Interviewer: The target is a four helix bundle protein from Chryseobacterium: MRDYKRYETWKMTHELVKEIYTISENFPKSELFGLTSQIRRASVSTPTNIAEGCGRSTDKEFARFLEISIGSTNETEYLLFLACDLGFCSEDNLLYLNPKLNIVRQKLIQLRKRLLNNN

The starting binder is an antibody Fv, with a heavy chain (HC) and a light chain (LC): VH: QVQLVQSGAEVKKPGSSVKVSCKASGYTFTDRSINWVRQAPGQGLEYLGIIFAKLDRTNYNEKFKGRVTITADKSTSTAYMELSSLRSEDTAVYYCARNSYRPRGGGQGFAVWGQGTMVTVSS VL: DVVMTQSPLSLPVTLGQPASISCRSSQSLQNSMGINSLYWFQQRPGQSPRRLIYQASNRASGVPDRFSGSGSGTDFTLKISRVEAEDVGVYYCMQQFQLPYTFGQGTKLEIK

Folding the sequences together gives this model.
Amino acid sequence: MRDYKRYETWKMTHELVKEIYTISENFPKSELFGLTSQIRRASVSTPTNIAEGCGRSTDKEFARFLEISIGSTNETEYLLFLACDLGFCSEDNLLYLNPKLNIVRQKLIQLRKRLLNNN
Amino acid sequence: QVQLVQSGAEVKKPGSSVKVSCKASGYTFTDRSINWVRQAPGQGLEYLGIIFAKLDRTNYNEKFKGRVTITADKSTSTAYMELSSLRSEDTAVYYCARNSYRPRGGGQGFAVWGQGTMVTVSS
Amino acid sequence: DVVMTQSPLSLPVTLGQPASISCRSSQSLQNSMGINSLYWFQQRPGQSPRRLIYQASNRASGVPDRFSGSGSGTDFTLKISRVEAEDVGVYYCMQQFQLPYTFGQGTKLEIK
């Protein structure tokens, strides 16, 4: 069984989740069960699907969970953009986090490709 | 009128440090990041790093990590760039630049630049 | 780091003729929403850089319409439809897709 804690990409997504929680603390209280909940769920989904995939027995199954993580990364990117477009967070949040989200997405895509190409 | 006004030219000896200031006006200082870029004589633009004053976060170009420190003083709306262990190849014009942003359009690049600060490192 | 490669590095142009500058990135600059984080700057002799184009194709305020940007992903182009004497200077592309931000080497435009 794979150890998800050894993946650098997982470590990066874990740190991104903490940043999303910090930023979303400043969202309007009216959004607690709206955008705040949505962005937190999306960001948490990325590392949790890496961990779930590590528990699977085949590379193809792991690759399927990585596909979900890639989708969750895209959702987090959109929700962060929306939050800033609505005025809930500043440009600095986008400029700080978007480059990190891009690196995570790229590394997940590369890892998934390697798993599928080994077969 | 959004402005970035930098401190004056400096002449430094190798091994010393320089601290260049960038005073912002015409907007809420913490609403936009401040970036630092340099240009050696006859050379291209080289990115040093960024400060997100609202987040109290920095990111540095790895080439300069360990020698560059970027800070901000929110009370004076001023960003600073300090470069230590100066060498002759650090002779350059140093610019600050403010990022710009539209809520629906995203990042708009460096719309506002400081006038530049010449730093000369000579023995 | 994202490597930005410009060509040509030197561009002599006859007044009134078109000019074209290429910029290539080592990875895609396009996000999941289709936005290309690619920017063009002009630096006239002795001056600070001036933004010309943002997000690959949008002309900045006050920039003459003879300047245009195009491209997506990894390949981008700045065009000047009719070069004027005031266009002399060095042109840089820059990416803001990920930190650290990086510039191309610059293209020196001269009137021949």
């Amino acid at each position: 069984m794979r150890d998800y804690k050894r993946y650098e990409t997982w470590k990066m997504t874990h740190e991104l989740v903490k940043e999303i929680y910090t930023i979303s603390e400043n969202f309007p209280k009216s959004e607690l069960f709206g955008l705040t909940s949505q962005i937190r769920r999306a960001s948490v989904s990325t590392p949790t699907n890496i961990a779930e995939g590590c528990g699977r027995s085949t590379d193809k199954e792991f690759a399927r969970f990585l596909e979900i993580s890639i989708g969750s990364t895209n959702e987090t990117e959109y929700l962060l953009f929306l939050a800033c477009d609505l005025g809930f967070c500043s440009e600095d949040n986008l400029l700080y986090l978007n480059p990190k989200l891009n690196i995570v997405r790229q590394k997940l895509i590369q890892l998934r490709k390697r798993l599928l190409n080994n077969n | 009128q959004v402005q970035l006004v930098q401190s004056g030219a400096e002449v430094k000896k190798p091994g010393s440090s320089v601290k260049v200031s960038c005073k912002a006006s015409g907007y809420t200082f913490t609403d936009r990041s401040i970036n630092w870029v340099r240009q050696a004589p006859g050379q291209g633009l080289e990115y040093l790093g960024i400060i997100f004053a609202k987040l109290d976060r920095t990111n540095y170009n790895e080439k300069f990590k360990g020698r560059v420190t970027i800070t901000a003083d929110k009370s004076t709306s001023t960003a600073y760039m300090e470069l230590s262990s100066l060498r002759s190849e650090d002779t350059a014009v140093y610019y600050c630049a403010r990022n710009s942003y539209r809520p629906r359009g995203g990042g708009q690049g460096f719309a506002v630049w400081g006038q530049g600060t010449m730093v000369t490192v000579s023995s | 780091d994202v490597v930005m490669t410009q060509s040509p590095l030197s561009l002599p142009v006859t007044l009134g003729q078109p000019a074209s500058i290429s910029c290539r990135s080592s990875q895609s600059l396009q996000n999941s929403m289709g936005i290309n984080s690619l920017y063009w700057f002009q630096q006239r002799p002795g001056q600070s850089p001036r933004r010309l184009i943002y997000q690959a194709s949008n002309r900045a305020s006050g920039v003459p319409d003879r300047f245009s940007g195009s491209g997506s992903g990894t390949d981008f182009t700045l065009k000047i439809s009719r070069v004027e004497a005031e266009d002399v200077g060095v042109y840089y592309c820059m990416q803001q897709f990920q930190l650290p931000y990086t510039f191309g080497q610059g293209t020196k435009l001269e009137i021949k």

Where do they meet?

Designer: On a mostly helical surface. The HC loops face target Glu19, Asp85 and the stretch from Glu91 to Tyr96, while the LC loops face target Glu77, Phe81, Pro99, Asn102 and Ile103. Numbering is sequential along each chain. All structures and binding effects here are model predictions, so experiments might show something different.

Interviewer: Each candidate is compared with the parent sequence, the best design so far. What does HC Arg104Lys do?

Designer: The arginine rests against target Asp85 and shares a backbone hydrogen bond with it. Lysine ranks worse. No reliable pose emerges, but since the charge is retained, arginine's broad guanidinium group may be what matters.

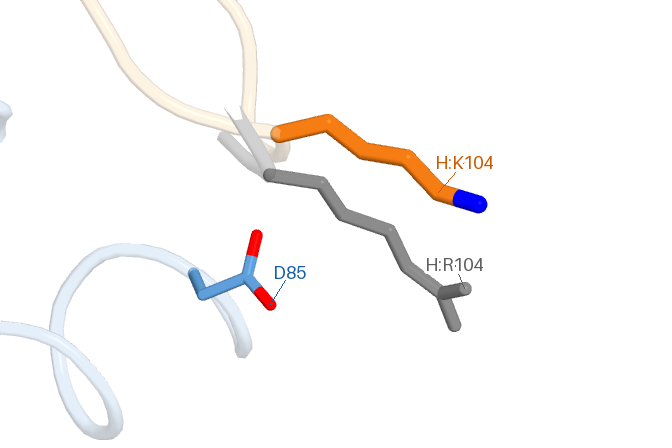
HC Arg104Lys beside target Asp85, with the old side chain gray, the new one orange and the target blue. Only one of the repeated predictions is pictured each time, with dashes for its possible hydrogen bonds; the description keeps to bonds found in a majority of the models.

Interviewer: And HC Arg57Tyr?

Designer: This arginine forms a salt bridge with target Glu19 and lies against target Tyr96. The substitution is predicted to be deleterious. The binder's placement becomes uncertain, plausibly because a neutral ring cannot replace the charge pair.

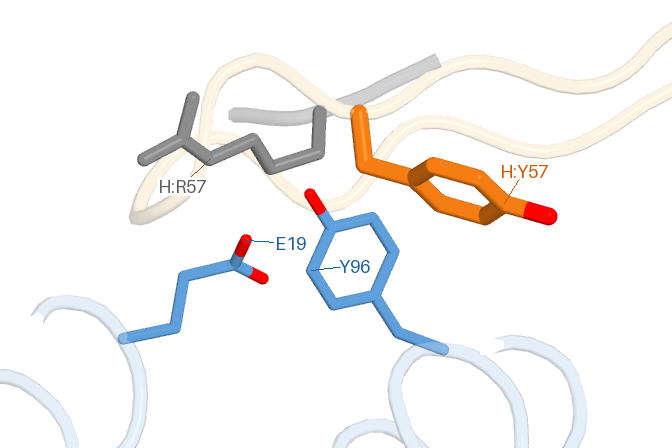
HC Arg57Tyr with target Glu19 and Tyr96.

Interviewer: What about LC Ser32Tyr?

Designer: The serine hydrogen bonds to target Glu77. With tyrosine, the modelled interface deteriorates. There is no dependable pose to inspect, though the ring probably carries its hydroxyl too far out to serve the same partner.

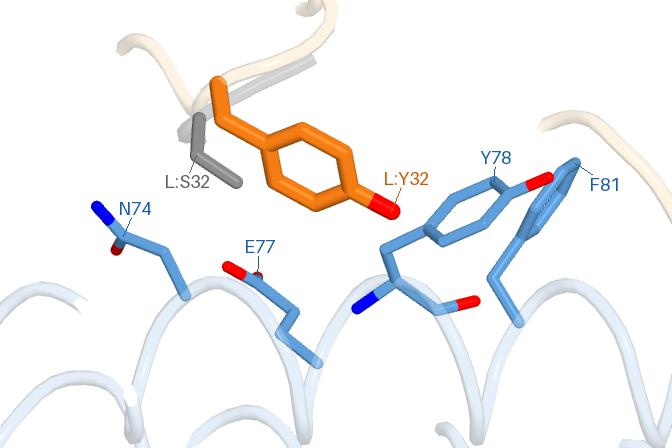
LC Ser32Tyr with target Asn74, Glu77, Tyr78 and Phe81.

Interviewer: How does LC Ser32Arg fare?

Designer: It replaces the same serine beside target Glu77, and is computed to be unfavorable. Its contacts cannot be assigned with confidence. A positive charge would seem to suit the glutamate, so size is the likelier problem.

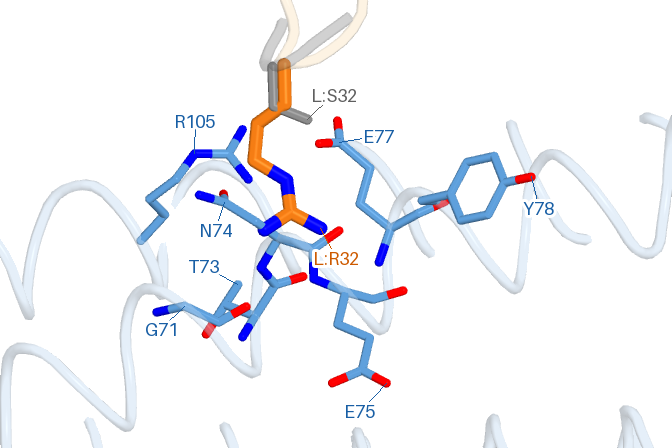
LC Ser32Arg laid onto the parent pose, near target Asn74, Glu77, Tyr78 and Arg105.

Interviewer: What happens next door, with LC Met33Glu?

Designer: Methionine lies against target Phe81. Glutamate is predicted to be damaging, and the complex has no well-defined arrangement. A carboxylate is costly to remove from water, and an aromatic face probably offers little in return.

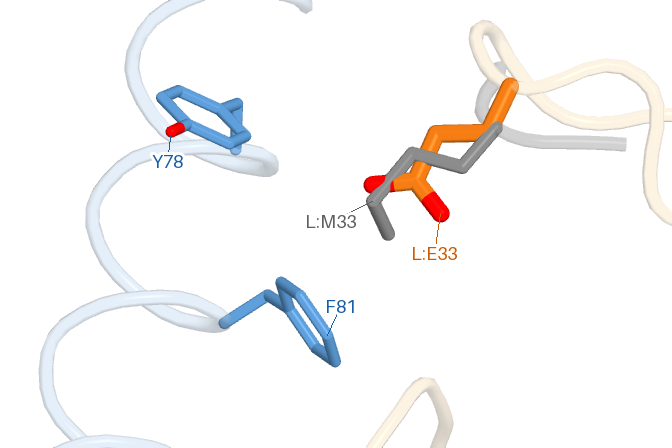
LC Met33Glu with target Tyr78 and Phe81.

Interviewer: And LC Ser32Gly?

Designer: This removes the side chain of the serine that bonds to target Glu77. The candidate ranks far better and becomes the parent sequence. Glycine engages that glutamate through a backbone hydrogen bond. Elsewhere, HC Leu55 gains contact with target Asn93, and LC Gln98 loses contact with target Pro99. In this background, a small, flexible residue may help the loop settle.

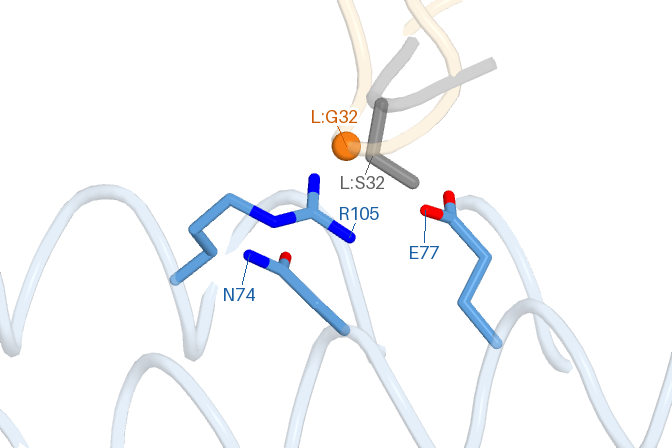
LC Ser32Gly with target Asn74, Glu77 and Arg105.

Interviewer: What does LC Met33Trp do?

Designer: It replaces the methionine that meets target Phe81 in the starting model. The modelled interface deteriorates sharply, leaving no trustworthy pose. Since glutamate also fares poorly, the position seems to need a side chain that is both nonpolar and slender.

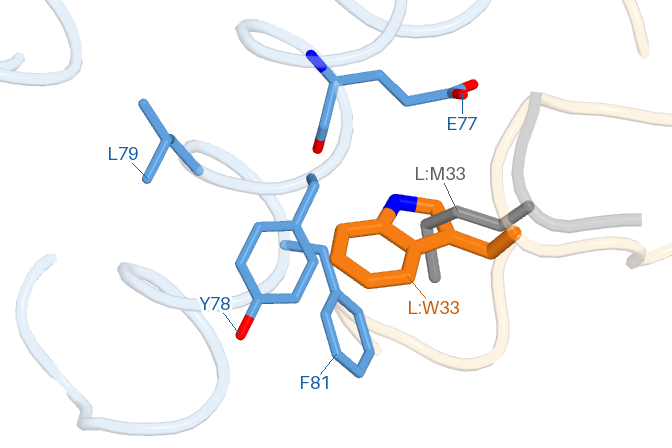
LC Met33Trp laid onto the parent pose, near target Glu77, Tyr78, Leu79 and Phe81.

Interviewer: How about HC Tyr101His?

Designer: The tyrosine leans on target Glu91. Histidine is predicted to be neutral, so the parent sequence stays. It keeps that contact and adds target Leu95, suggesting that either ring can cover this patch.

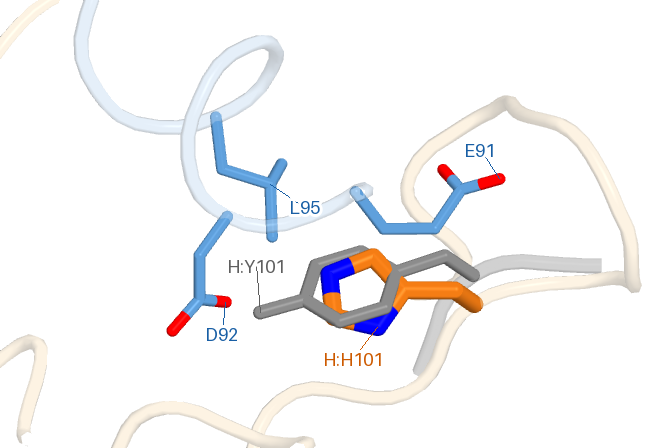
HC Tyr101His with target Glu91, Asp92 and Leu95.

Interviewer: And LC Asn31Lys?

Designer: The asparagine sits against target Glu77 and hydrogen bonds to it. Lysine is computed to be strongly unfavorable. Its placement is unresolved, but a short amide probably offers a bonding geometry that a long, charged side chain cannot reproduce.

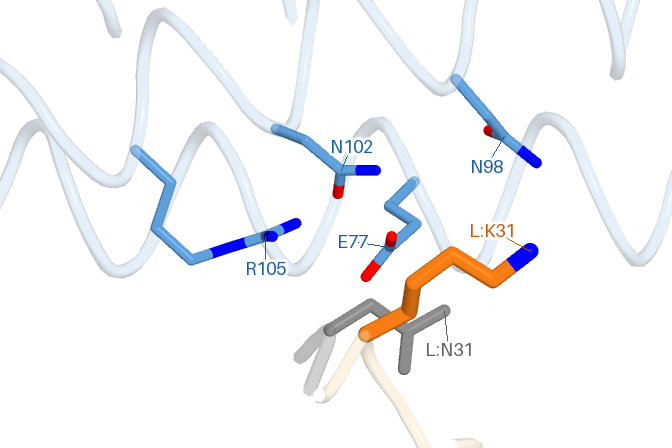
LC Asn31Lys laid onto the parent pose, near target Glu77, Asn98, Asn102 and Arg105.

Interviewer: What about LC Gln98Asp?

Designer: Glutamine contacts target Ile103. Aspartate ranks far worse. It still touches that isoleucine, so the contacts alone do not explain the drop. One possibility is the cost of holding a charge against a nonpolar surface.

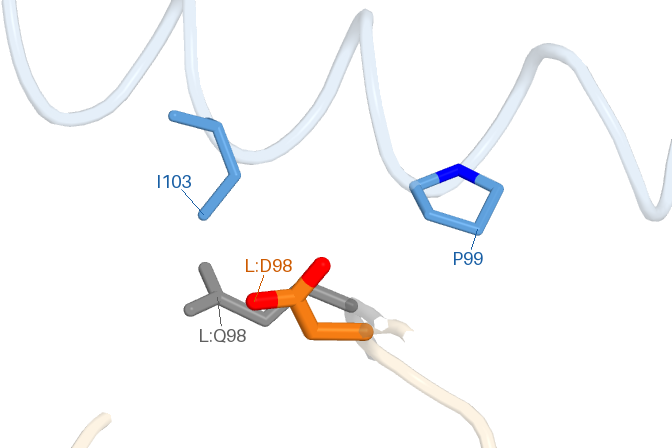
LC Gln98Asp with target Pro99 and Ile103.

Interviewer: What happens when LC Ser28Asn and LC Gly32Gln come together?

Designer: Both old residues take part in backbone hydrogen bonds, the serine with target Gln106 and the glycine with target Glu77. The pair is predicted to be highly deleterious, and no convincing pose results. Crowding at LC position 32 would fit the tyrosine and arginine results, but neither substitution can be blamed individually.

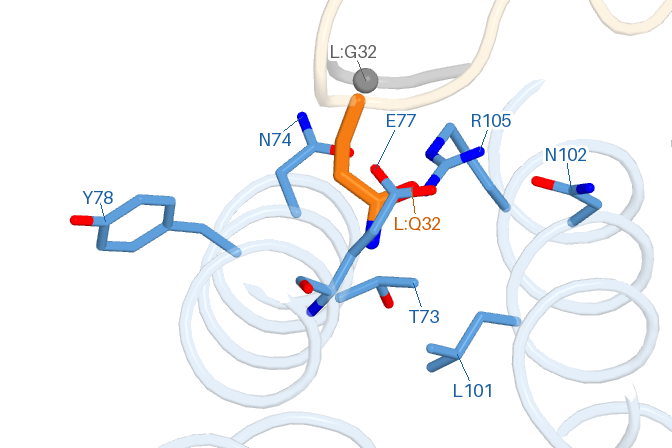
LC Gly32Gln laid onto the parent pose, near target Asn74, Glu77, Asn102 and Arg105.

Interviewer: How does LC Leu99Gly fare?

Designer: The leucine only grazes target Pro99. Glycine ranks worse. It has the same marginal contact, while HC Ser33 loses its backbone hydrogen bond with target Asp92. The effect may be indirect, with a side chain here helping to position neighboring loops.

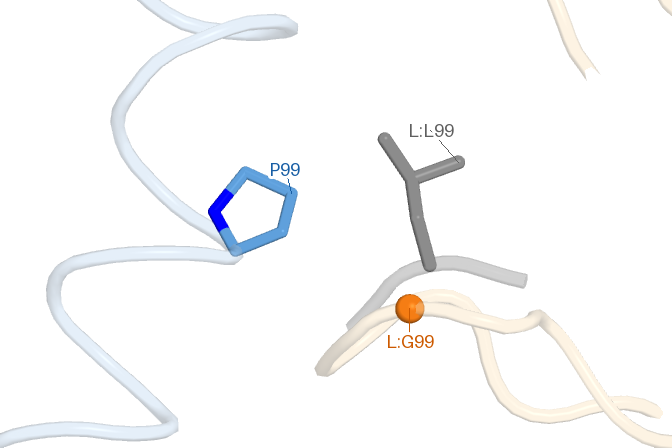
LC Leu99Gly with target Pro99.

Interviewer: And LC Gln98Leu?

Designer: This replaces the glutamine resting on target Ile103. The modelled interface improves greatly, and the candidate becomes the parent sequence. Leucine contacts both Asn102 and Ile103 on the target. A nonpolar side chain probably matches the isoleucine better, which also fits aspartate's poor showing.

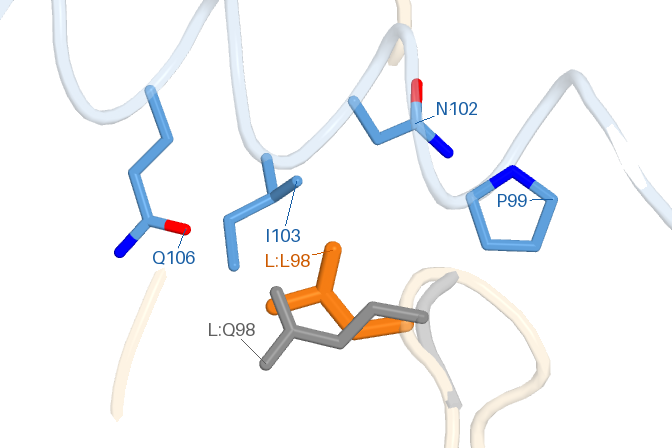
LC Gln98Leu with target Pro99, Asn102, Ile103 and Gln106.

Interviewer: What about HC Gly107Leu together with LC Leu99Phe?

Designer: The glycine has no consistent target contact, and the LC leucine now lies against target Pro99. The pair is predicted to be advantageous, and both substitutions enter the parent sequence. HC Leu107 reaches target Leu94 and Leu95, whereas LC Phe99 only brushes the proline. HC Tyr101 gains contact with target Cys84 and hydrogen bonds to the backbone of target Cys84 and Asp85, while HC Leu55 loses target Asn93. Covering the target's leucines is a plausible source of the gain, although this candidate does not separate the two substitutions.

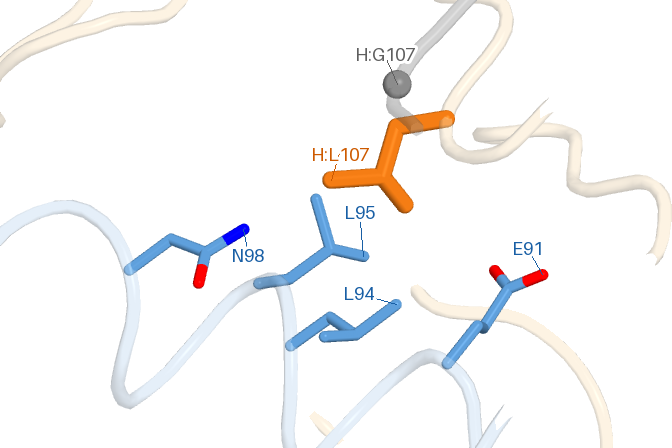
HC Gly107Leu with target Glu91, Leu94, Leu95 and Asn98.

Interviewer: What does LC Gly32Ser do in this background?

Designer: It restores the starting residue where glycine has its backbone hydrogen bond with target Glu77. The substitution is predicted to be neutral, and glycine stays. Serine keeps that bond, adds another to the same glutamate and touches target Asn74, without a net gain. Glycine's earlier advantage therefore seems to depend on the surrounding sequence, with small size the more consistent preference.

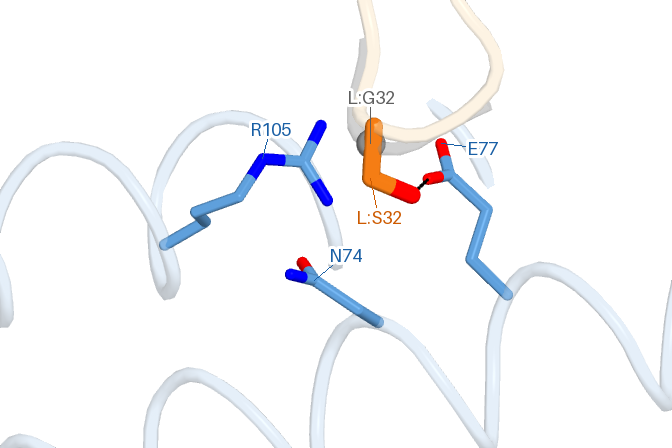
LC Gly32Ser with target Asn74, Glu77 and Arg105.

Interviewer: And LC Phe99Asn?

Designer: Phenylalanine makes only glancing contact with target Pro99. Asparagine is predicted to be tolerated, ranking about level, so the parent sequence is unchanged. It sits more fully against the proline. The ring appears dispensable, which points indirectly toward HC Leu107 as the more useful half of the earlier pair.

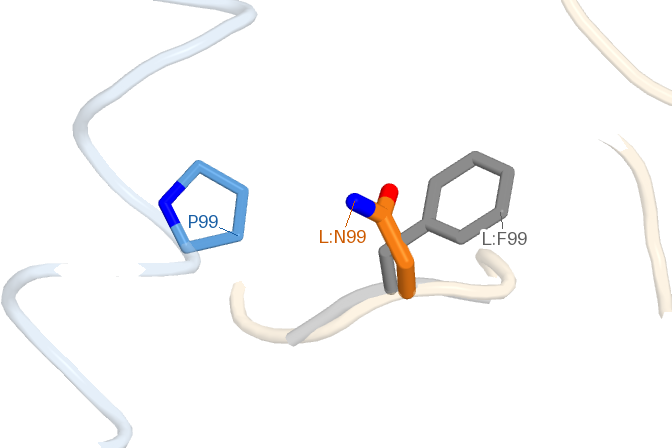
LC Phe99Asn with target Pro99.

Interviewer: Which design ranks best overall?

Designer: The one carrying HC Gly107Leu with LC Ser32Gly, Gln98Leu and Leu99Phe. It ranks far better than the start, and its interface is predicted with confidence.

Its sequence is: VH: QVQLVQSGAEVKKPGSSVKVSCKASGYTFTDRSINWVRQAPGQGLEYLGIIFAKLDRTNYNEKFKGRVTITADKSTSTAYMELSSLRSEDTAVYYCARNSYRPRGGLQGFAVWGQGTMVTVSS VL: DVVMTQSPLSLPVTLGQPASISCRSSQSLQNGMGINSLYWFQQRPGQSPRRLIYQASNRASGVPDRFSGSGSGTDFTLKISRVEAEDVGVYYCMQQFLFPYTFGQGTKLEIK

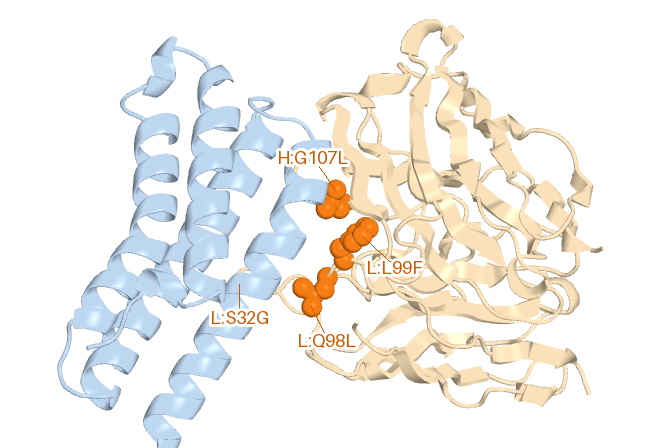
The whole final complex, with the target pale blue, the binder pale orange and the side chains that differ from the start as orange spheres.

Interviewer: What does this target want from a binder?

Designer: The predictions favor medium-sized nonpolar side chains on its hydrophobic patches: LC Leu98 against target Ile103, LC Met33 against target Tyr78 and Phe81, and probably HC Leu107 over target Leu94 and Leu95. HC Phe52 and Leu55 also cover target Asp92 and Tyr96, though no candidate varies them.

Among polar contacts, they favor keeping HC Arg57 for target Glu19, HC Arg104 for target Asp85, and LC Asn31 followed by glycine or serine beside target Glu77. HC Arg32 adds an untested salt bridge to target Glu91. There is some latitude at HC position 101, where histidine matches tyrosine in the background tried, and at LC position 99, where asparagine matches phenylalanine.

The predictions argue against acidic residues at LC positions 33 and 98, bulk at LC position 32, tryptophan at LC position 33 and glycine at LC position 99. Around target Glu77 in particular, they favor compact hydrogen bonding residues over long, positively charged ones.